# Designing a minibinder for the edge of a WD40 repeat domain

An arginine stands in a loop at one end of this site, just beyond a beta strand made mostly of small and hydrophobic residues. The target was a WD40 repeat domain-containing protein from Nostocaceae, and the binder was a 90-residue miniprotein. All structures and outcomes here were computed rather than measured, with binding judged from models of the complex.

Target sequence: MPLSCRVLACGIRENQVCVWEFLSDRIIHTLRGTAPCLMSKNGRILIYSTGNNEIIVWDLALNSQLCTLQGHTAPIGYIAMSNDYEFIASYSIDRTIKIWGLVEE

Starting binder: MSKKEKLEELVKMLEGGEGLPPLPEDEPYMIEIFLYEDGELVLQVVSWVSPGMDYRKVLRKAADKAKKHVEEADVLIIRIYGVDYIKNLN

Structure prediction before any mutation:
Amino acid sequence: MPLSCRVLACGIRENQVCVWEFLSDRIIHTLRGTAPCLMSKNGRILIYSTGNNEIIVWDLALNSQLCTLQGHTAPIGYIAMSNDYEFIASYSIDRTIKIWGLVEE
Amino acid sequence: MSKKEKLEELVKMLEGGEGLPPLPEDEPYMIEIFLYEDGELVLQVVSWVSPGMDYRKVLRKAADKAKKHVEEADVLIIRIYGVDYIKNLN
């Protein structure tokens, strides 16, 4: 599945994460969440933050939440994903970095 | 110069290739746009450039999404292949 078909935007004020189809500019999904957010290279996995200091891992192909990453005690500042999609790193204002293993379905 | 014009100026500079690192042709990379107000992230746009795609089109599409919110921000950051291009909007 090509990466080139999707644009992701999220904003704190809107509490909304939107995924657009690149060529058509059509909204293909809208989720409740906020920045920071990230999308995998293949366009399938969406990762985004919540107002409760959690990180949601969403499968866009299955249109379902895969998991919620809990443990941070303050807002999330950055999210990164490994090139092989096995791990997520997150940095929080609580001054911690957490490494999360992703479980394939 | 308006905030929208400042965004457009930076986008045009990057479309022209000014200040860009060597961009890969055989692997994907990200283009991101960040808008901040008083240090708070207002909007983040994330797009991937896949091999064979023209990065200028991807950048332009991301910029179009950011334009709708640029008036609410005082700092603009465009990130291409890990390199940040920062513009003060005030």
């Amino acid at each position: 599945m090509p990466l080139s078909c999707r644009v992701l935007a999220c904003g704190i004020r809107e509490n909304q994460v939107c995924v657009w189809e690149f060529l058509s500019d059509r909204i293909i999904h809208t989720l409740r969440g906020t920045a920071p957010c990230l999308m995998s290279k293949n366009g399938r996995i969406l990762i985004y933050s919540t107002g409760n200091n959690e990180i949601i891992v969403w499968d866009l192909a299955l249109n379902s939440q895969l998991c919620t990453l809990q443990g941070h005690t303050a807002p999330i500042g950055y999210i990164a994903m490994s090139n092989d999609y096995e791990f997520i790193a997150s940095y929080s204002i609580d001054r911690t970095i957490k490494i999360w293993g992703l479980v394939e379905e | 110069m308006s905030k929208k014009e400042k965004l457009e100026e930076l986008v045009k500079m990057l479309e022209g290739g000014e200040g860009l690192p060597p961009l890969p042709e055989d692997e994907p990379y990200m283009i991101e746009i960040f808008l901040y107000e008083d240090g708070e992230l207002v909007l983040q746009v994330v797009s991937w450039v896949s091999p064979g795609m023209d990065y200028r089109k991807v950048l332009r599409k991301a910029a179009d999404k950011a334009k709708k919110h640029v008036e609410e921000a005082d700092v603009l950051i465009i990130r291409i292949y890990g390199v940040d291009y920062i513009k003060n909007l005030n």

In the starting model, the binder's second strand ran across the target, with L41 against the target's A35, L43 against C10, and W48 against S40 and K41. The binder's second helix covered the target's W20 and F22, while E37, on its first strand, formed a salt bridge with that arginine, R13. Each candidate mutated the binder and was compared with the working design, the best one up to that point.

## 1. E37S and S47I

The binder was altered by E37S and S47I, and its predicted grip stayed about the same. Serine gave up the salt bridge to the target's R13, while isoleucine added hydrophobic contact with the target's V7 and F22. The loss and gain may have offset each other. Neither mutation was kept.

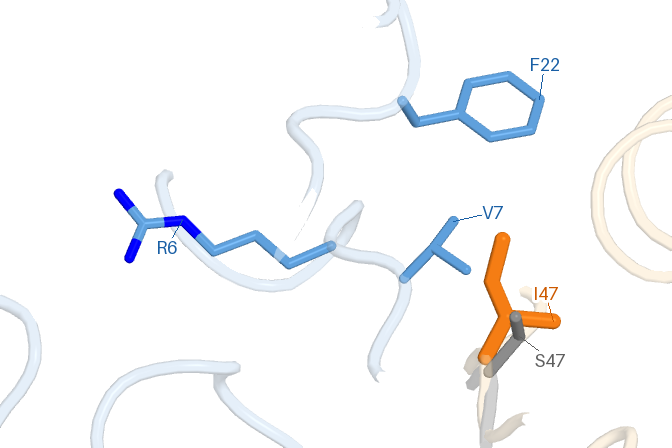
S47I near the target's R6, V7 and F22, with the old side chain gray, the new one orange and target residues blue. Only one of the repeated predictions is pictured each time, with dashes for its possible hydrogen bonds; the discussion ignores those that don't recur across predictions.

## 2. Q44L and V46T

In silico, the Q44L and V46T variant's affinity was on par with the working design's. Q44's hydrogen bond to the backbone of the target's C37 disappeared, and the two new residues paired backbone to backbone with the target's C10 and L8. That pairing brought no net benefit, and the starting design stayed.

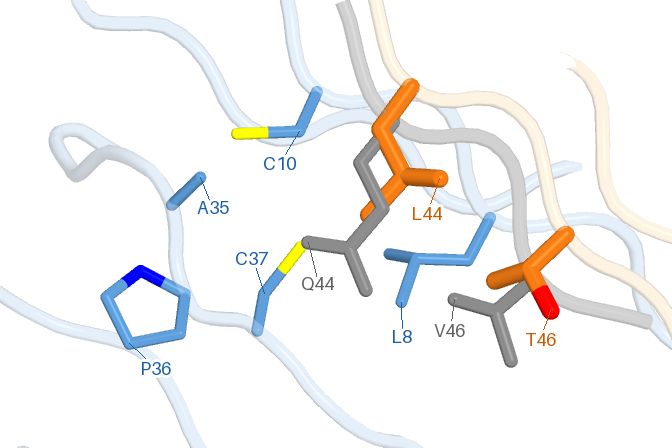
Q44L and V46T with the target's L8, C10, A35, P36 and C37.

## 3. L41M and E72L

L41M and E72L together seemed inconsequential for predicted binding. Methionine, another flexible hydrophobic residue, rested against the target's A35 as leucine had. On the helix, E72 had only grazed the target's R13, so there was apparently little to lose. Both mutations were dropped.

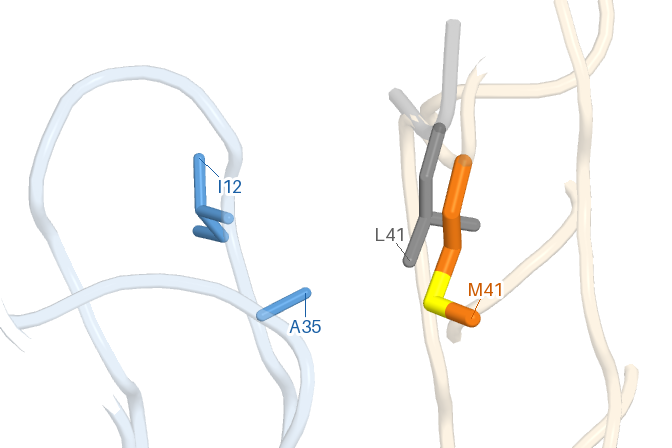
L41M beside the target's I12 and A35.

## 4. S50I and E72V

S50I and E72V were expected to leave the complex about as strong as before. The loop residue S50 traded a hydrogen bond to the backbone of the target's S4 for a faint touch on K41, and V72 found no lasting partner. That hydrogen bond looked dispensable, and the working design was unchanged.

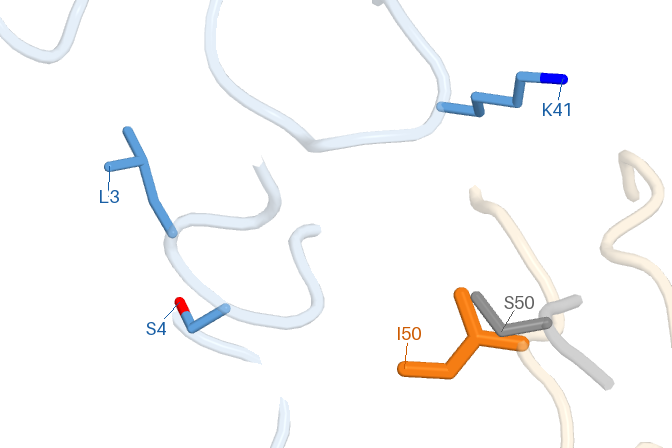
S50I with the target's L3, S4 and K41.

## 5. Q44H and V45A

Owing to Q44H and V45A, the modelled complex strengthened greatly. H44 retained the hydrogen bond to the backbone of the target's C37, leaned on P36 and paired its own backbone with G11. Valine at 45 had only brushed the target's A9, whereas alanine nestled against C10.

Farther along the binder strand, V46 met the target's A9 and S47 bonded to the backbone of V7. The smaller alanine may have let the strands sit closer, though the mutations arrived together. This became the working design.

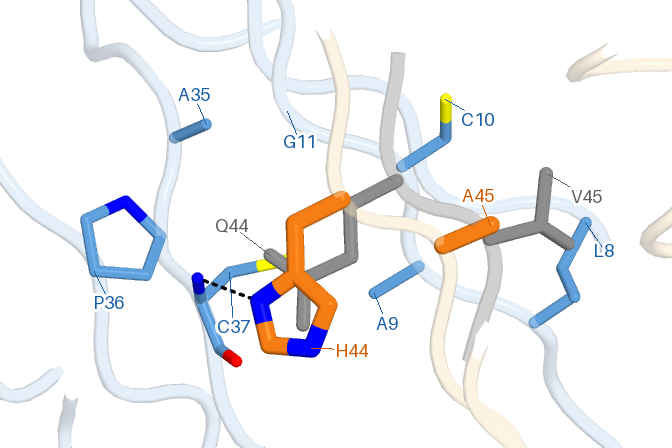
Q44H and V45A among the target's L8 to G11 and A35 to C37.

## 6. H44Q

Reverting one position with H44Q loosened the binder's predicted grip. Glutamine made the same hydrogen bonds to the target's G11 and C37 and still touched P36, so the contacts did not explain the decline. The comparison did show that histidine contributed in this setting, perhaps because its flat ring fitted the proline better. H44 stayed.

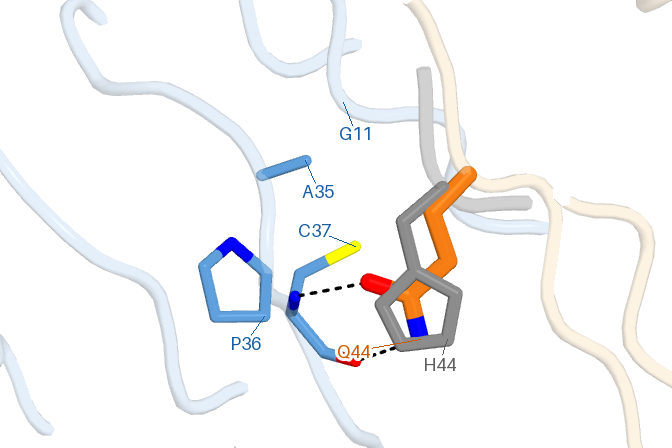
H44Q with the target's G11, A35, P36 and C37.

## 7. W48F

The W48F variant's computed affinity fell far below the working design's. Phenylalanine still lay against the target's M39, S40 and K41, but the hydrogen bonding to the backbone of M39 and S40 was gone. Tryptophan's ring has an NH donor that phenylalanine lacks, which probably mattered here. The binder's E72 also lost a salt bridge to the target's R13. W48 was retained.

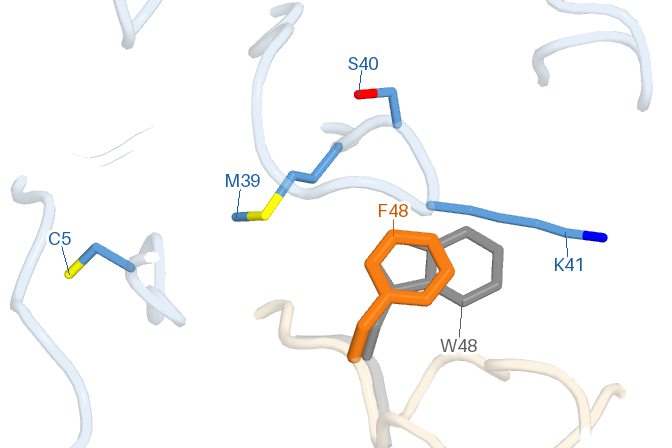
W48F against the target's C5, M39, S40 and K41.

## 8. E37S and L41E

Placed in the working design, E37S and L41E appeared highly unfavorable to predicted binding, and the binder could not be positioned reliably. The pair removed the salt bridge to the target's R13 and put a charge where leucine had covered A35 and P36. Since E37S had been tolerated in candidate 1, L41E was the stronger suspect, although the background differed. Neither was kept.

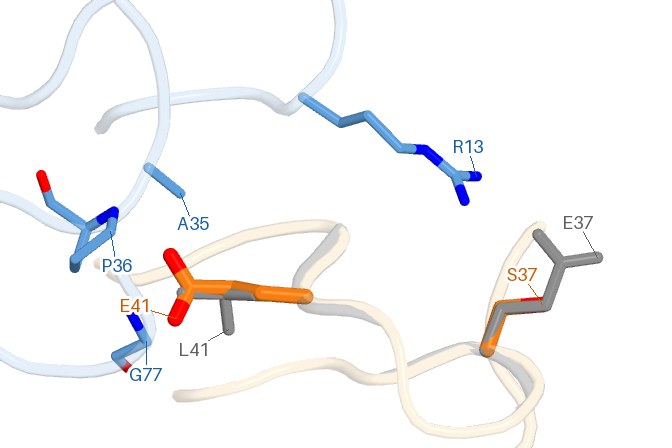
L41E and E37S, laid onto the earlier design's pose, with the target's R13, A35, P36 and G77.

## 9. V46E

V46E was expected to weaken the complex severely, and it was discarded. Valine had paired its backbone with the target's A9 and tucked its side chain against A9 and C37. The variant yielded no trustworthy arrangement to inspect, but burying a carboxylate among such nonpolar neighbors would probably be costly.

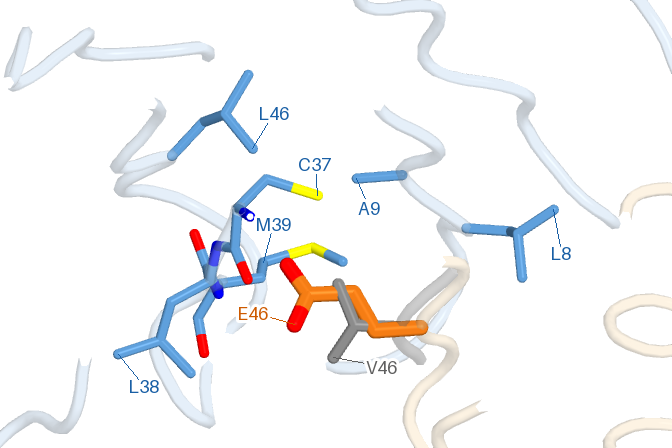
V46E, laid onto the earlier design's pose, with the target's L8, A9, C37, L38, M39 and L46.

## 10. E32T

With E32T, the modelled complex weakened sharply. E32, on the first strand, had only skimmed the target's Y78, and threonine made no consistent contact. Elsewhere, the binder's V46 lost touch with the target's A9, E72 with R13, and R79 with Y78. The local contact was too slight to explain so large a drop, suggesting an indirect effect. E32 remained.

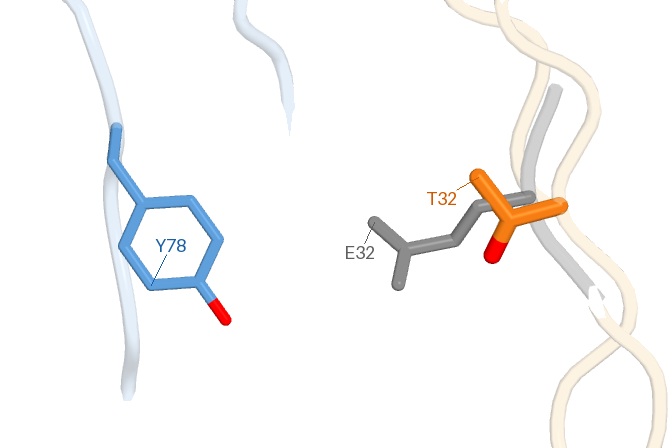
E32T near the target's Y78.

## 11. K65R

The binder was altered by K65R, which tightened its predicted grip. Lysine had lain against the target's L8 and W20, while arginine lightly touched L8, C10, C18 and I27. The binder's K61 now took up contact with W20. Such light contacts did not clearly account for the gain, though arginine's broad, flat tip may have covered the patch better. K65R joined the working design.

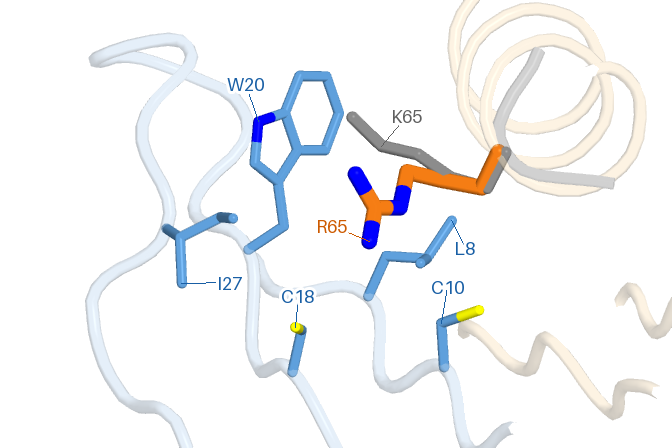
K65R with the target's L8, C10, C18, W20 and I27.

## 12. M30L

In silico, the M30L variant's affinity roughly matched the working design's. Methionine had pressed against the target's L38, and the shorter leucine scarcely reached it. Close contact there seemed to matter little, and the mutation was not adopted.

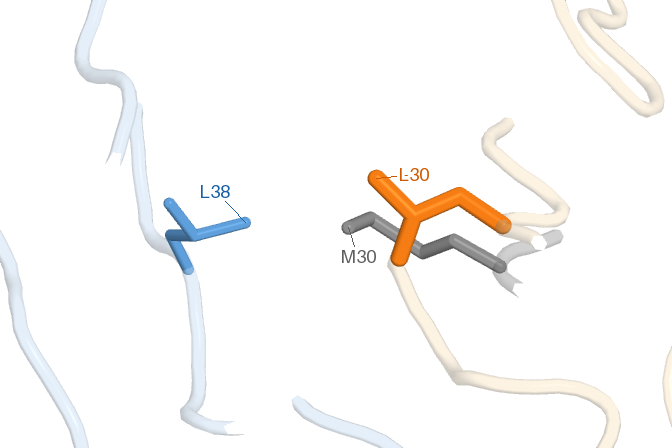
M30L beside the target's L38.

## 13. V42Y

V42Y looked strongly unfavorable to predicted binding and was left behind. Valine had rested against the target's R13 and shared a backbone hydrogen bond with it. With tyrosine, no dependable binding mode emerged. The large ring may have crowded the loop or disturbed that end of the binder strand.

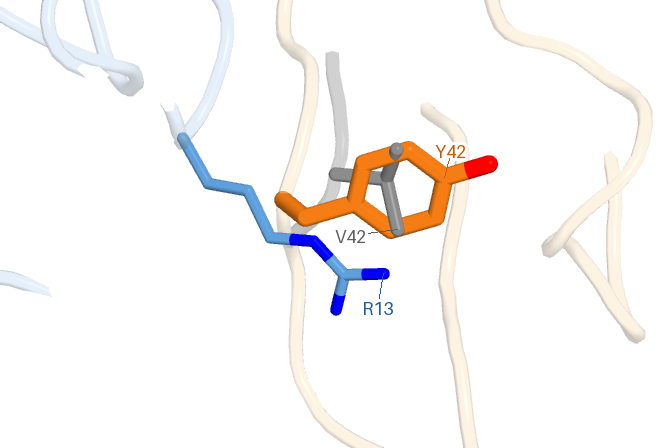
V42Y, laid onto the earlier design's pose, next to the target's R13.

## 14. R65Y and E72V

R65Y and E72V were expected to strengthen the complex. Tyrosine settled onto the target's L8 and C10, which arginine had only grazed, and an aromatic ring plausibly suited that hydrophobic surface. E72V gave up a salt bridge to the target's R13 but also removed a negative charge near E14, and the binder's E40 came to rest against R13.

E72V had been part of a neutral pair in candidate 4, but neither mutation was tested alone here. Both entered the working design.

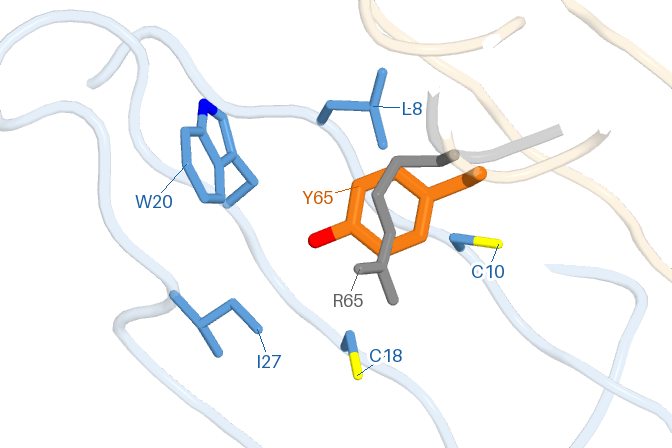
R65Y over the target's L8, C10, C18, W20 and I27.

## 15. V46F and P51Q

Owing to V46F and P51Q, the modelled complex weakened substantially. Phenylalanine reached the target's L8, C37, L38 and M39, but its backbone partner switched from A9 to L8. The binder shifted, losing the contacts from its M30, E40 and L41 to the target's L38, R13 and A35, respectively.

Position 51 stayed clear of the target either way, so the bulky ring was the likelier cause, although replacing a proline can also reshape a loop. Neither mutation was kept.

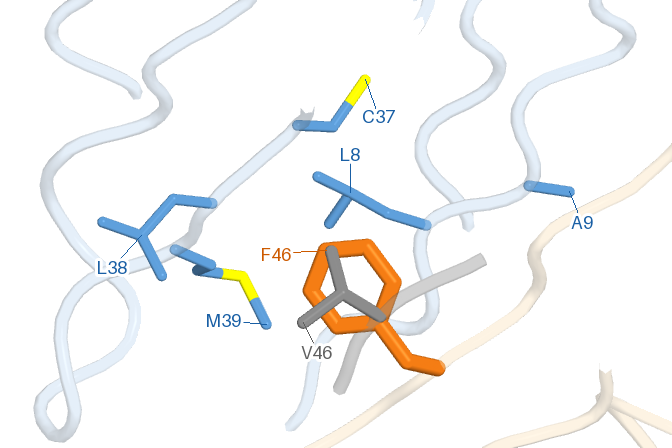
V46F with the target's L8, A9, C37, L38 and M39.

## 16. E37N and L43I

The binder was altered by E37N and L43I, and its predicted grip loosened greatly. Neutral asparagine lost the salt bridge to the target's R13, and the binder's E40 also came away from that arginine. Isoleucine, which branches closer to the backbone than leucine, kept the target's C10 but missed I12. Either mutation could have been responsible, and both were discarded.

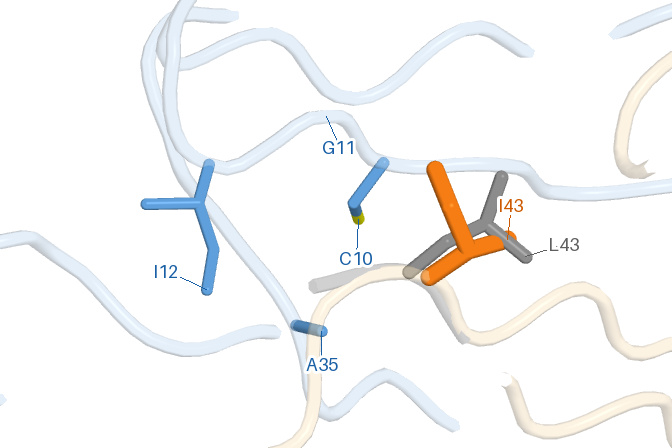
L43I with the target's C10, G11, I12 and A35.

## 17. A45E and A62Y

The A45E and A62Y variant's computed affinity declined steeply, and its placement on the target was uncertain. A45 had fitted against the target's C10, while A62, on the helix, had just reached L8. Larger residues may have overfilled the space between the proteins, with glutamate also burying a charge. Both alanines stayed.

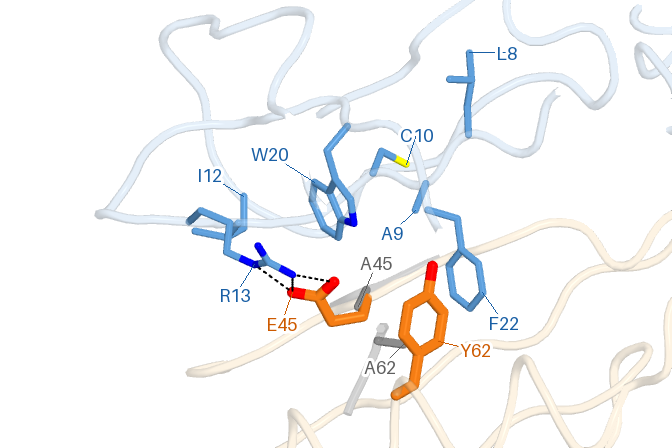
A45E and A62Y, laid onto the earlier design's pose, with the target's L8, A9, C10, I12, R13, W20 and F22.

## 18. A45F and V46A

A45F and V46A together appeared very unfavorable to predicted binding, and no convincing complex formed in the model. The pair put a large ring where alanine had met the target's C10 and trimmed the valine that had touched A9 and C37. Crowding on one face of the strand and a gap on the other could both have contributed. Neither was adopted.

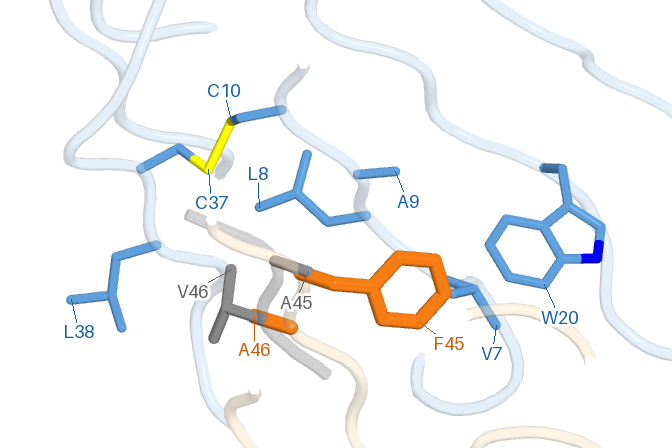
V46A and A45F, laid onto the earlier design's pose, with the target's V7 to C10, W20, C37 and L38.

## What this target wants from a binder

The best design overall was candidate 14, which differed from the start by Q44H, V45A, K65Y and E72V. Its predicted binding was far better than the starting design's, and its interface was modelled with confidence.

Final binder: MSKKEKLEELVKMLEGGEGLPPLPEDEPYMIEIFLYEDGELVLHAVSWVSPGMDYRKVLRKAADYAKKHVEVADVLIIRIYGVDYIKNLN

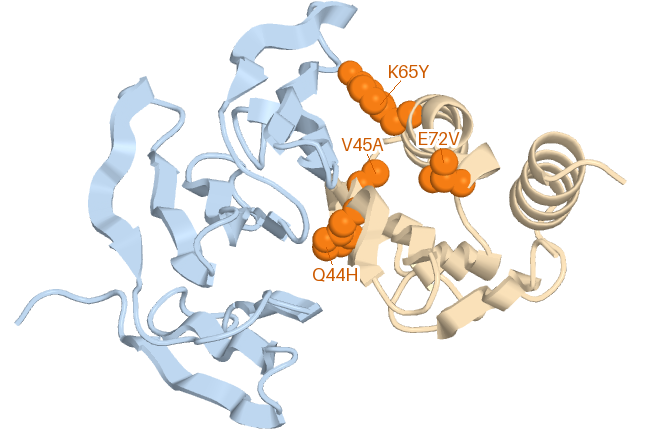
The whole final complex, with the target pale blue, the binder pale orange and side chains that differ from the start as orange spheres.

The predictions favored a binder strand that paired with the target's edge, with binder positions 42, 44 and 46 bonded to the backbone of R13, G11 and A9. Along that strand, they favored a hydrophobic residue at 41, compact valines at 42 and 46, leucine at 43, histidine at 44 and a small alanine at 45. At 48, they favored tryptophan, which could both cover the target's M39 to K41 and donate a hydrogen bond.

On the helix, the preferred combination was tyrosine at 65, over the target's L8 and C10, with uncharged valine at 72. The binder's E37 and E40 supplied salt bridges to the target's R13, though neither was shown to be essential. E32 was worth keeping despite its faint contact.

The models argued against acidic residues at binder positions 41, 45 and 46, and against bulky rings at 42, 45, 46 and 62. Only V46E and V42Y among those were tested alone, so they are the firmest warnings.